Q: What surface of the target does the binder cover?

A: The target is the HicA toxin of a Dyadobacter toxin-antitoxin system. The binder, an antibody Fv, covers a patch of strands, loops and helices where aromatic and aliphatic side chains mix with charged ones. Every structure and change in binding here is computed, and none is measured.

Q: The target sequence is: MKARKSKDIQKALQKQGFESFTEKDHHQLHYLVVDGKKQAIFTYVGKAPLSPELMDTLSGQLQLSEEKMAESFFSGRLNPEKYVGMLREKEIIG

The starting heavy chain (HC) and light chain (LC) are: VH: QVQLQQPGAELVKPGASVKLSCKASGYIFTVYPMNWVKQRPGQGLEWIGNVYPAEDDINYNEKFKNKATLTVDTSSSTAYMQLSSLTSDDSAFYYCVRMDNFTFDYWGQGTLVTVSA VL: EIVMTQAAPSVPVTPGESVSISCRSSKSRNPVVADLLLNWFLQRPGQSPQLLIYRASARASGVPDRFSGSGSETAFTLRTSRVEAEDVGVYYCMQGSPSSSTFGSGTKLELK

Computed backbone of the complex, before any changes:
């Protein structure tokens, strides 16, 4: 995975329908909402840039097993309906 | 295989300090925060703090802020906790624990610290 | 700040019995995600704690299906059916956090 800045990751998550919760010291938890329902797909994003290794872990937490789709997700090019469709096809969400 | 290797025991004197180690293997050390947990014999679990190795972000339970100092050595994939000004209240098992997305998935075997004159 | 309470410090059980263990948080920082952060552990005598349940209801690898978890916001339950001798130990809930994880007080499961 390509290394990325935290702000770019946060923008990509927001585009894909993730909501965020910020607690003490700007720690951010992002969780997926589909049709008004919270899903069990979530990740933590701090302020520091993410190395390729951290991006691989983050992709796994978001169920992005294929690198092409993961790079499209984080570049902001992935269609949100395609992401949700993949999750439904794999029966990760209802 | 993920493994967190801790020494079994440490015998130390009141007023001294001890530095506990937790050597990680089987995963990329910098990707997962390391947590530390205290348990007095026959008692419950207390969260001490954690370290995010890649970000050098260190967080403490307020109860332990003046007792514990957490560090990491990324070149050896080892986390450390130093306990200072030891008293009998510090006699306990101390676990290191890997965190994956807010889940404590792998625990060390624990180090029994005994503070005795 | 957040206190995790397990109201029963000990639960005596007969082998084959079903049992429920409760965990309650003093408040919820974000009720929507509270279940995603909720873990259950079993600590058998002489052993390190072992993850049983994460995200309130997901079983960890190798955990028998007689264990189940439920709950949301501030109230959570671990249930085990047909208790076996290997289930003896202390059960802890925990709310995970990036900077302030918190354990419950513990519930000891004992065979009669």
């Amino acid at each position: 995975m390509k290394a990325r800045k935290s702000k770019d990751i946060q923008k990509a998550l927001q585009k894909q329908g993730f909501e965020s919760f910020t607690e003490k010291d700007h720690h951010q938890l992002h969780y997926l909402v589909v049709d008004g329902k919270k899903q069990a797909i979530f990740t933590y994003v701090g302020k520091a840039p993410l190395s390729p290794e951290l991006m691989d872990t983050l992709s796994g937490q978001l169920q992005l097993s294929e690198e092409k789709m993961a790079e499209s997700f984080f570049s902001g090019r992935l269609n949100p309906e395609k992401y949700v469709g993949m999750l439904r096809e794999k029966e990760i969400i209802g | 295989q993920v493994q967190l290797q801790q020494p079994g025991a440490e015998l130390v004197k009141p007023g001294a300090s001890v530095k506990l180690s937790c050597k990680a293997s089987g995963y990329i050390f910098t990707v997962y925060p390391m947590n530390w947990v205290k348990q007095r014999p026959g008692q419950g679990l207390e969260w001490i703090g954690n370290v995010y190795p890649a970000e050098d972000d260190i967080n403490y339970n307020e109860k332990f802020k003046n007792k514990a100092t957490l560090t990491v050595d990324t070149s050896s994939s080892t986390a450390y906790m130093q306990l200072s000004s030891l008293t009998s209240d510090d006699s306990a098992f101390y676990y290191c624990v890997r965190m994956d997305n807010f889940t404590f998935d792998y625990w060390g075997q624990g180090t029994l610290v005994t503070v005795s004159a | 700040e957040i206190v995790m309470t397990q109201a029963a410090p000990s639960v005596p059980v007969t082998p084959g019995e079903s049992v429920s263990i409760s965990c309650r948080s003093s408040k919820s920082r974000n009720p929507v995600v509270a279940d995603l952060l909720l873990n259950w552990f079993l600590q058998r005598p002489g052993q390190s704690p072992q993850l049983l349940i994460y995200r309130a209801s997901a079983r960890a690898s190798g955990v028998p299906d007689r264990f189940s978890g439920s709950g949301s916001e501030t109230a959570f339950t671990l249930r085990t059916s047909r208790v076996e001798a290997e289930d003896v130990g202390v059960y802890y809930c925990m709310q995970g956090s990036p900077s302030s994880s918190t354990f419950g007080s513990g519930t000891k499961l004992e065979l009669k």

How are residues numbered?

A: Sequentially along each chain, without an antibody numbering scheme. Binder residues carry HC or LC.

Q: A quick check on the first round, LC R29A, LC R55H and LC P98L: predicted gain, loss or wash?

A: A large loss, with no reliable binding pose. In the starting design, LC R29 lies against target F21 and forms a salt bridge with target E23, LC R55 rests on target F42, and LC P98 touches target H27. Alanine cannot make that bridge, but the edits come together, so none can be singled out.

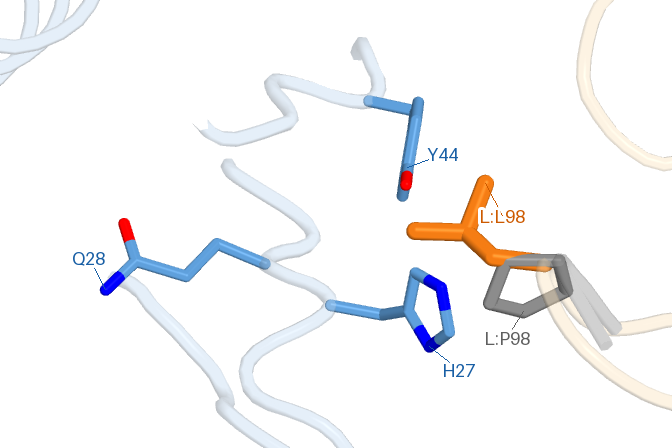
LC P98L, overlaid on the earlier pose, near target H27, Q28 and Y44, with the old side chain gray, the new one orange and the target's residues blue. In every panel, a dashed line is a polar contact in that particular model; the discussion ignores those that don't recur across predictions.

Q: Is LC N30E a good or bad idea for predicted binding?

A: Bad; predicted binding drops. Glutamate sits against target F21 as asparagine does, and LC S99 even gains a backbone hydrogen bond to target E23. The contacts don't explain the drop, though a negative charge may be unwelcome near E23.

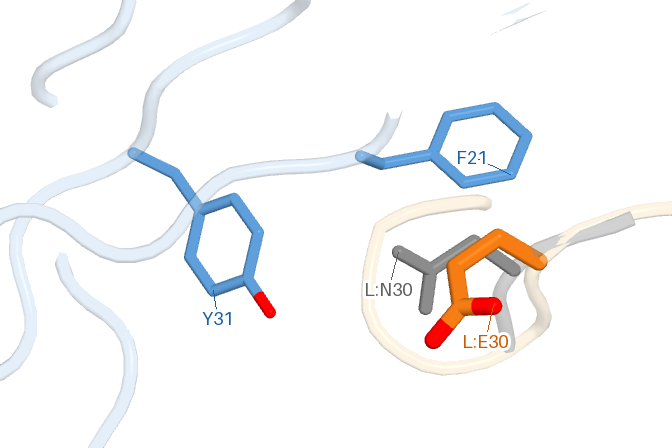
LC N30E beside target F21 and Y31.

Q: Is LC R29I likely to reinforce the interaction?

A: No, it is predicted to undermine it severely, leaving no dependable pose. Isoleucine could in principle cover target F21, but it is shorter than arginine and has no charge to pair with target E23. That suggests a greasy side chain is not enough here.

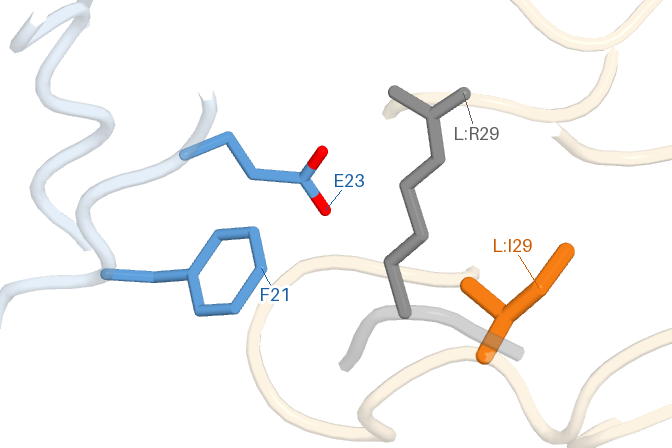
LC R29I, overlaid on the earlier pose, near target F21 and E23.

Q: Claim: HC T30Y, LC D35F and LC L37I make a better binder. Agree?

A: Disagree; predicted binding is far worse, and the model cannot place the binder with confidence. HC T30 and LC L37 only graze target L54 and L29, respectively, while LC D35 forms a salt bridge with target K38. Losing that bridge is a plausible cause, though the added bulk could also matter.

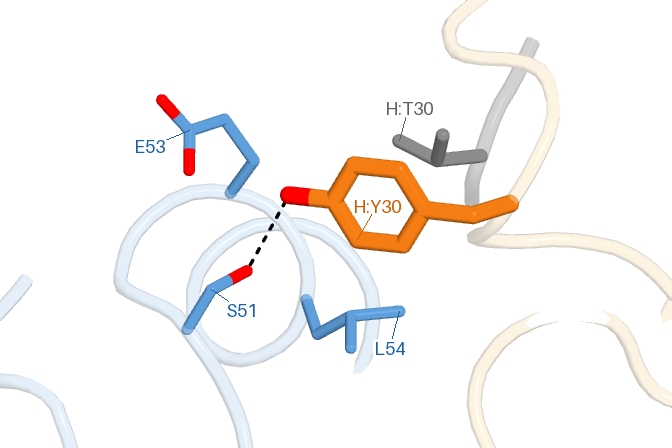
HC T30Y near target S51, E53 and L54.

Q: Statement: LC V32W, LC D35Y and LC L36W would impair recognition. True?

A: True, and severely so in the prediction, which finds no convincing pose. All three original residues meet target K38. LC V32 hydrogen-bonds to it through the backbone and also touches target Y31, LC D35 pairs with its charge, and LC L36 fits against it and target A40 and F42. Large rings probably crowd this spot, and the charge pair goes too.

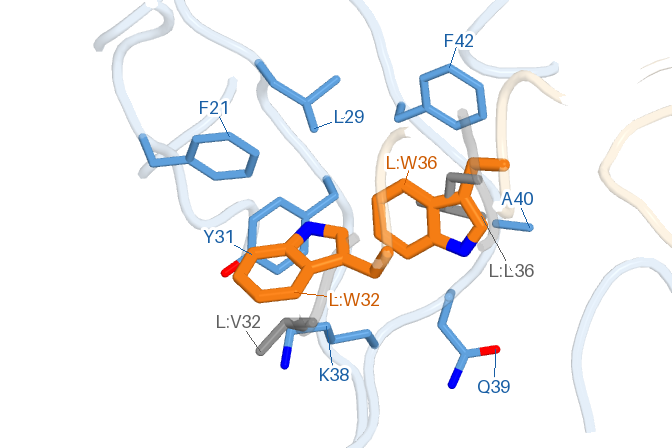
LC L36W and LC V32W with target F21, L29, Y31, K38, Q39, A40 and F42.

Q: Does LC R29Q bind more or less tightly than the best design so far?

A: Far less tightly, the prediction says, and the pose becomes uncertain. Glutamine is fairly long and can donate hydrogen bonds, but it is neutral. Taken with isoleucine, this points to arginine's charge and reach toward target E23.

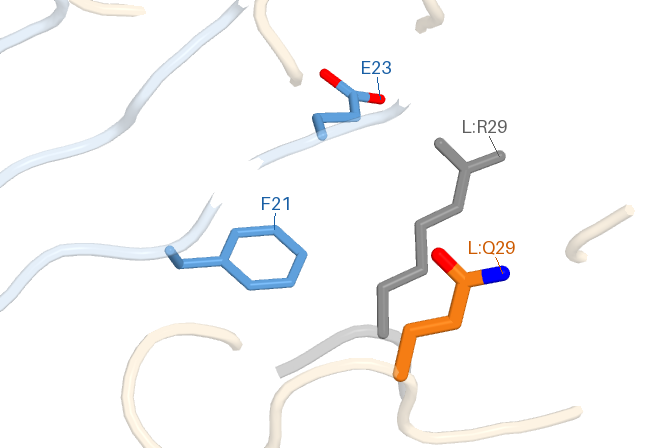
LC R29Q near target F21 and E23.

Q: HC N101H with LC R55Y: gain, loss or wash?

A: A large predicted loss, without a trustworthy pose. HC N101 hydrogen-bonds to the backbone of target F42 and lies against that residue and target Q61. LC R55 also leans on F42. Two new rings around it may fit poorly, but their effects can't be separated.

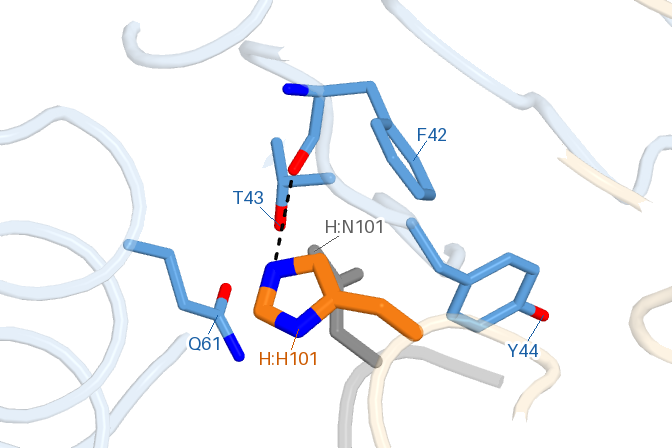
HC N101H near target F42, T43, Y44 and Q61.

Q: LC N30L, LC V33A and LC L37F: good idea or bad?

A: Bad; expected binding falls sharply and no firm pose emerges. Originally LC N30 meets target F21, LC V33 nestles against target L29 and Y31, and LC L37 brushes target L29. Shrinking one side chain while enlarging another may spoil how this light-chain loop fits the strands.

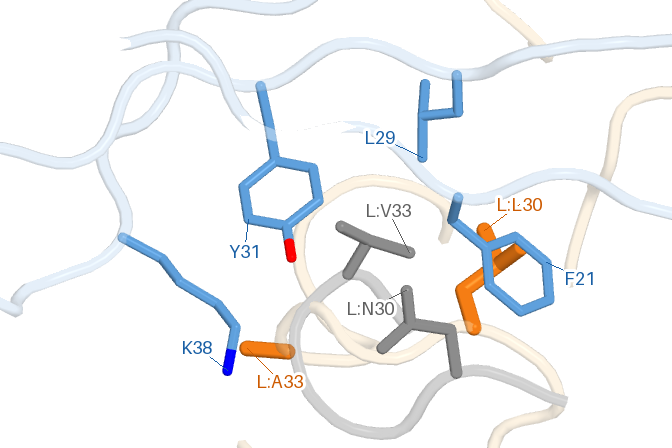
LC V33A and LC N30L with target F21, L29, Y31 and K38.

Q: Are LC V33W and LC D35Q likely to strengthen the interaction?

A: No, they are predicted to weaken it greatly, and the binder's placement is unreliable. Tryptophan is much bulkier than the valine beside target L29 and Y31, and glutamine cannot form a salt bridge with target K38. Either could be responsible.

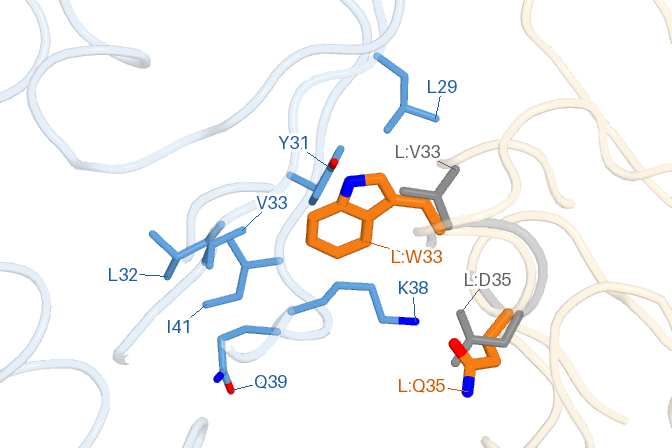
LC V33W and LC D35Q, overlaid on the earlier pose, with target L29, Y31, L32, V33, K38, Q39 and I41.

Q: Claim: LC L36M improves on the best design so far. Agree?

A: Disagree; it is predicted to bind far worse, with no settled pose. Methionine is hydrophobic too, but unbranched and more flexible. The site formed by target K38, A40 and F42 seems to depend on leucine's shape.

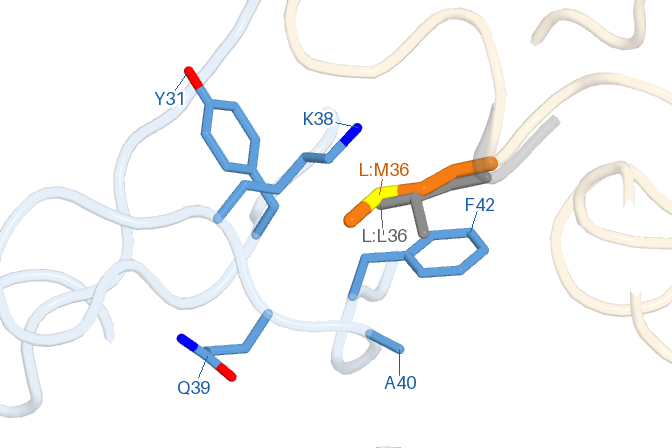
LC L36M with target Y31, K38, Q39, A40 and F42.

Q: Statement: HC V31T and HC E55Y would impair recognition. True?

A: Not true; predicted recognition improves, and both edits carry forward. HC T31 keeps valine's contacts with target E53 and L54 but lets go of target T57, which HC Y32 picks up. HC Y55 keeps glutamate's contact with target A48 and also reaches target L54. A ring plausibly suits these nonpolar residues better than a carboxylate, though neither edit is tested alone.

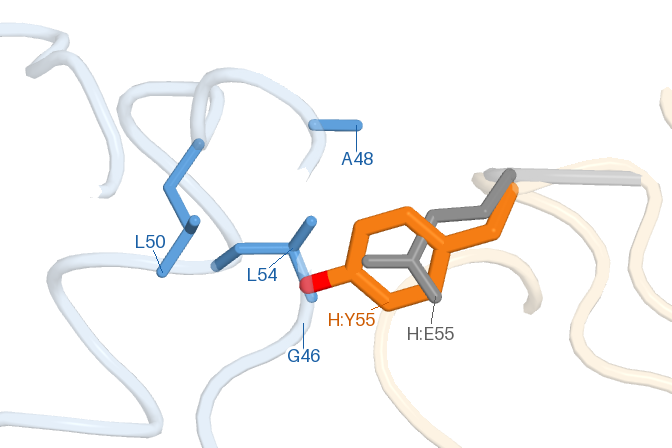
HC E55Y with target G46, A48, L50 and L54.

Q: With HC T31V, HC N101F and HC F102Q, is binding tighter or weaker?

A: Weaker, as modelled, so none is kept. HC V31 touches the same residues as threonine. HC F101 turns toward target L54, T57 and Q61, while HC Q102 takes over the hydrogen bond to the backbone of target F42 but gives up phenylalanine's contacts with target L29 and Y44. HC Y52 also leaves target Y44, and HC D57 loses its hydrogen bond to target H27. The rearrangement apparently costs more than it returns.

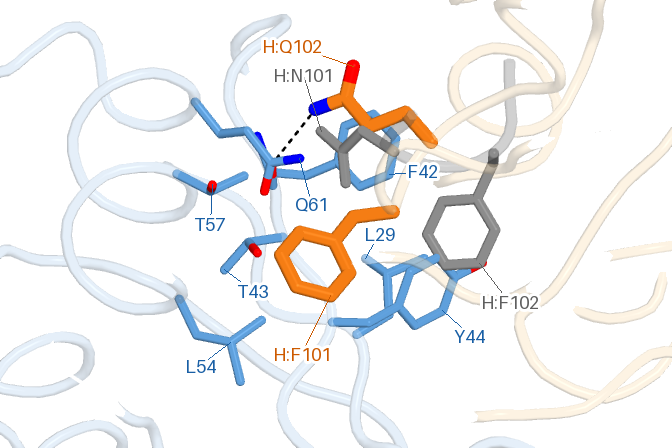
HC N101F and HC F102Q with target L29, F42, T43, Y44, L54, T57 and Q61.

Q: HC T31N, HC N101F and LC V32S: gain, loss or wash?

A: A large computed loss, with no credible pose. The edits disturb contacts with target E53 and L54, with F42 and Q61, and with Y31 and K38, respectively. This is another losing variant with a ring at HC 101, although never as the only edit.

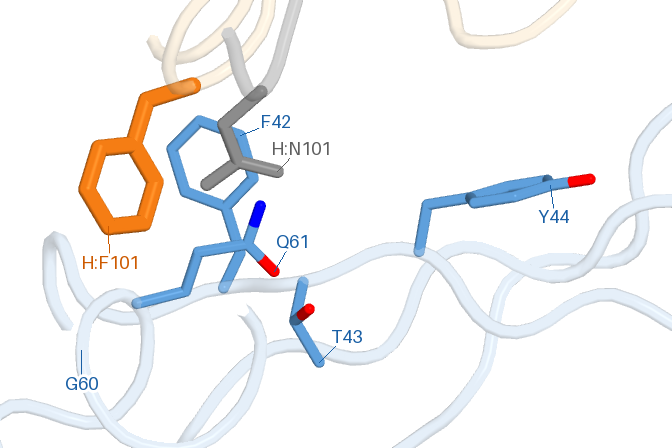
HC N101F near target F42, T43, Y44, G60 and Q61.

Q: Is HC F102T a good or bad idea?

A: Good; predicted affinity rises, and the edit is kept. Phenylalanine touches target L29, F42 and Y44, whereas threonine touches only Y44. LC V33 gains target F21 and LC L37 gains target Y44, while HC Y52, HC D57 and LC P98 lose contacts. The smaller residue may let the light chain settle better, but the contacts alone don't account for the gain.

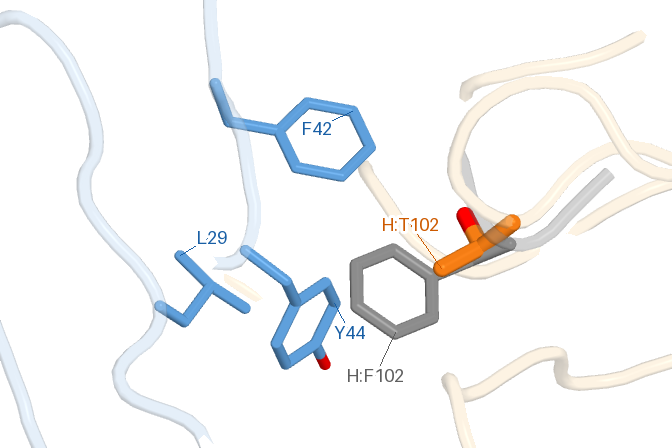
HC F102T with target L29, F42 and Y44.

Q: Are HC T31V, LC S97T and LC P98V likely to reinforce the interaction?

A: Yes, the prediction has it reinforced, and all three carry forward. LC S97 only skims target Y44, whereas LC T97 hydrogen-bonds to target E23. HC V31 and LC V98 keep their predecessors' partners. HC Y55 gains a hydrogen bond to the backbone of target G46 and joins HC Y52 against target H27, though LC V33 and LC L37 lose some packing. The new hydrogen bonds may help, but the credit is shared.

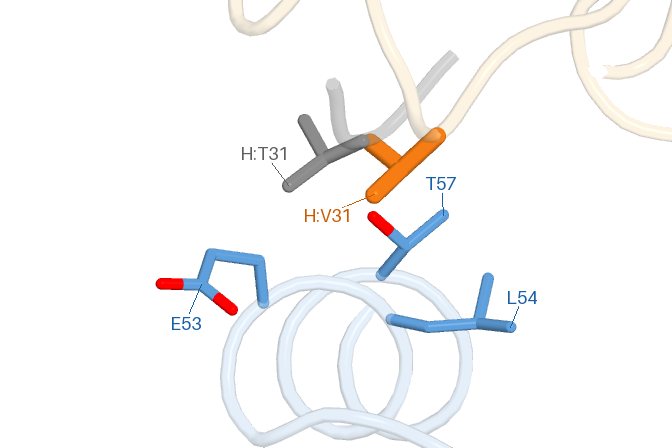
HC T31V with target E53, L54 and T57.

Q: Claim: HC V31T, HC Y32E and LC V33K beat the best design so far. Agree?

A: Disagree; modelled binding is far worse and the pose is in doubt. Threonine at HC 31 is tolerated earlier, so suspicion falls on the new charges. HC Y32 is at the fringe by target T57, and LC V33 sits against target Y31, where a lysine may be costly to bury.

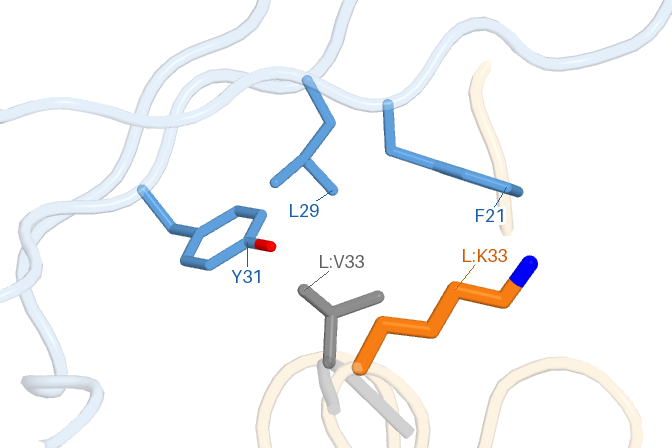
LC V33K, overlaid on the earlier pose, near target F21, L29 and Y31.

Q: Statement: LC R29V would impair recognition. True?

A: True, predicted recognition suffers, and the edit is dropped. Valine rests against target F21, but the salt bridge with target E23 is gone. HC Y52 and HC Y55 also leave target H27, and HC Y55 loses its hydrogen bond to target G46. As with the other neutral replacements, the missing charge is the likely cause.

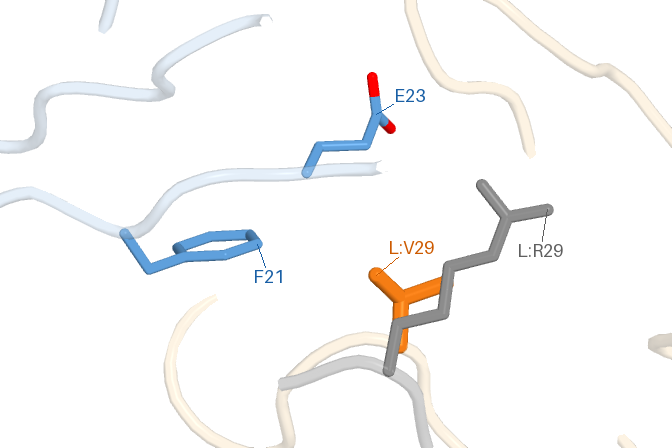
LC R29V near target F21 and E23.

Q: Does HC N101I bind more or less tightly than the best design so far?

A: More tightly, by prediction, and it is kept. Isoleucine gives up the hydrogen bond to the backbone of target F42, yet stays against F42 and Q61 and adds target T43. HC V31 regains target T57, and HC Y52 and HC Y55 shift from target H27 to Y44, while HC D57 loses its bond to H27. Branched, nonpolar packing seems to outweigh the lost hydrogen bonds.

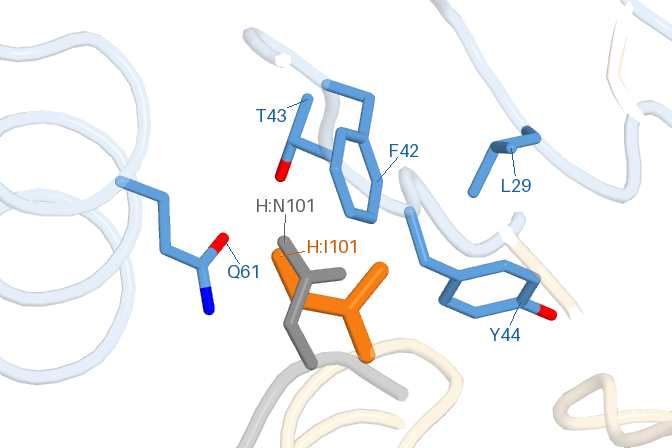
HC N101I with target L29, F42, T43, Y44 and Q61.

Q: Which design is best overall?

A: The one carrying HC E55Y, HC N101I, HC F102T, LC S97T and LC P98V, with HC 31 back at valine. It is predicted to bind far better than the start, with a confidently modelled interface.

Its sequences are: VH: QVQLQQPGAELVKPGASVKLSCKASGYIFTVYPMNWVKQRPGQGLEWIGNVYPAYDDINYNEKFKNKATLTVDTSSSTAYMQLSSLTSDDSAFYYCVRMDITTFDYWGQGTLVTVSA VL: EIVMTQAAPSVPVTPGESVSISCRSSKSRNPVVADLLLNWFLQRPGQSPQLLIYRASARASGVPDRFSGSGSETAFTLRTSRVEAEDVGVYYCMQGTVSSSTFGSGTKLELK

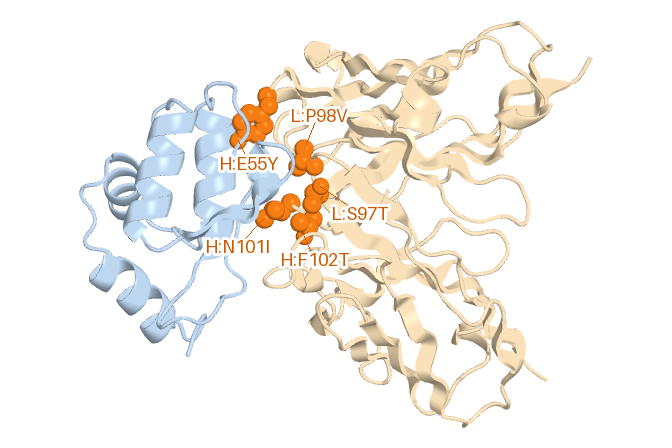
The whole final complex, with the target pale blue, the binder pale orange and side chains that differ from the start as orange spheres.

Q: What does this target want from a binder?

A: The predictions favor keeping the first light-chain loop intact: arginine at LC 29 for target E23, asparagine at LC 30 by target F21, and leucine at LC 36 against target K38, A40 and F42. Valines at LC 32 and 33 against target Y31 and aspartate at LC 35 for target K38 also look worth keeping, though they only ever change alongside other residues.

On the heavy chain, they favor isoleucine at HC 101 against target F42, T43 and Q61, and a small threonine at HC 102, which ends up by target L29. With less direct evidence, they favor tyrosine at HC 55, lying along the target loop from Y44 to L50 and hydrogen-bonding to G46, and valine or threonine at HC 31 on the helix. The same caution applies to LC T97, which finally hydrogen-bonds to target Q28, and LC V98 against target Y44.

They argue against neutralizing either salt bridge, adding bulk or new charges to the first light-chain loop, and putting a ring at HC 101.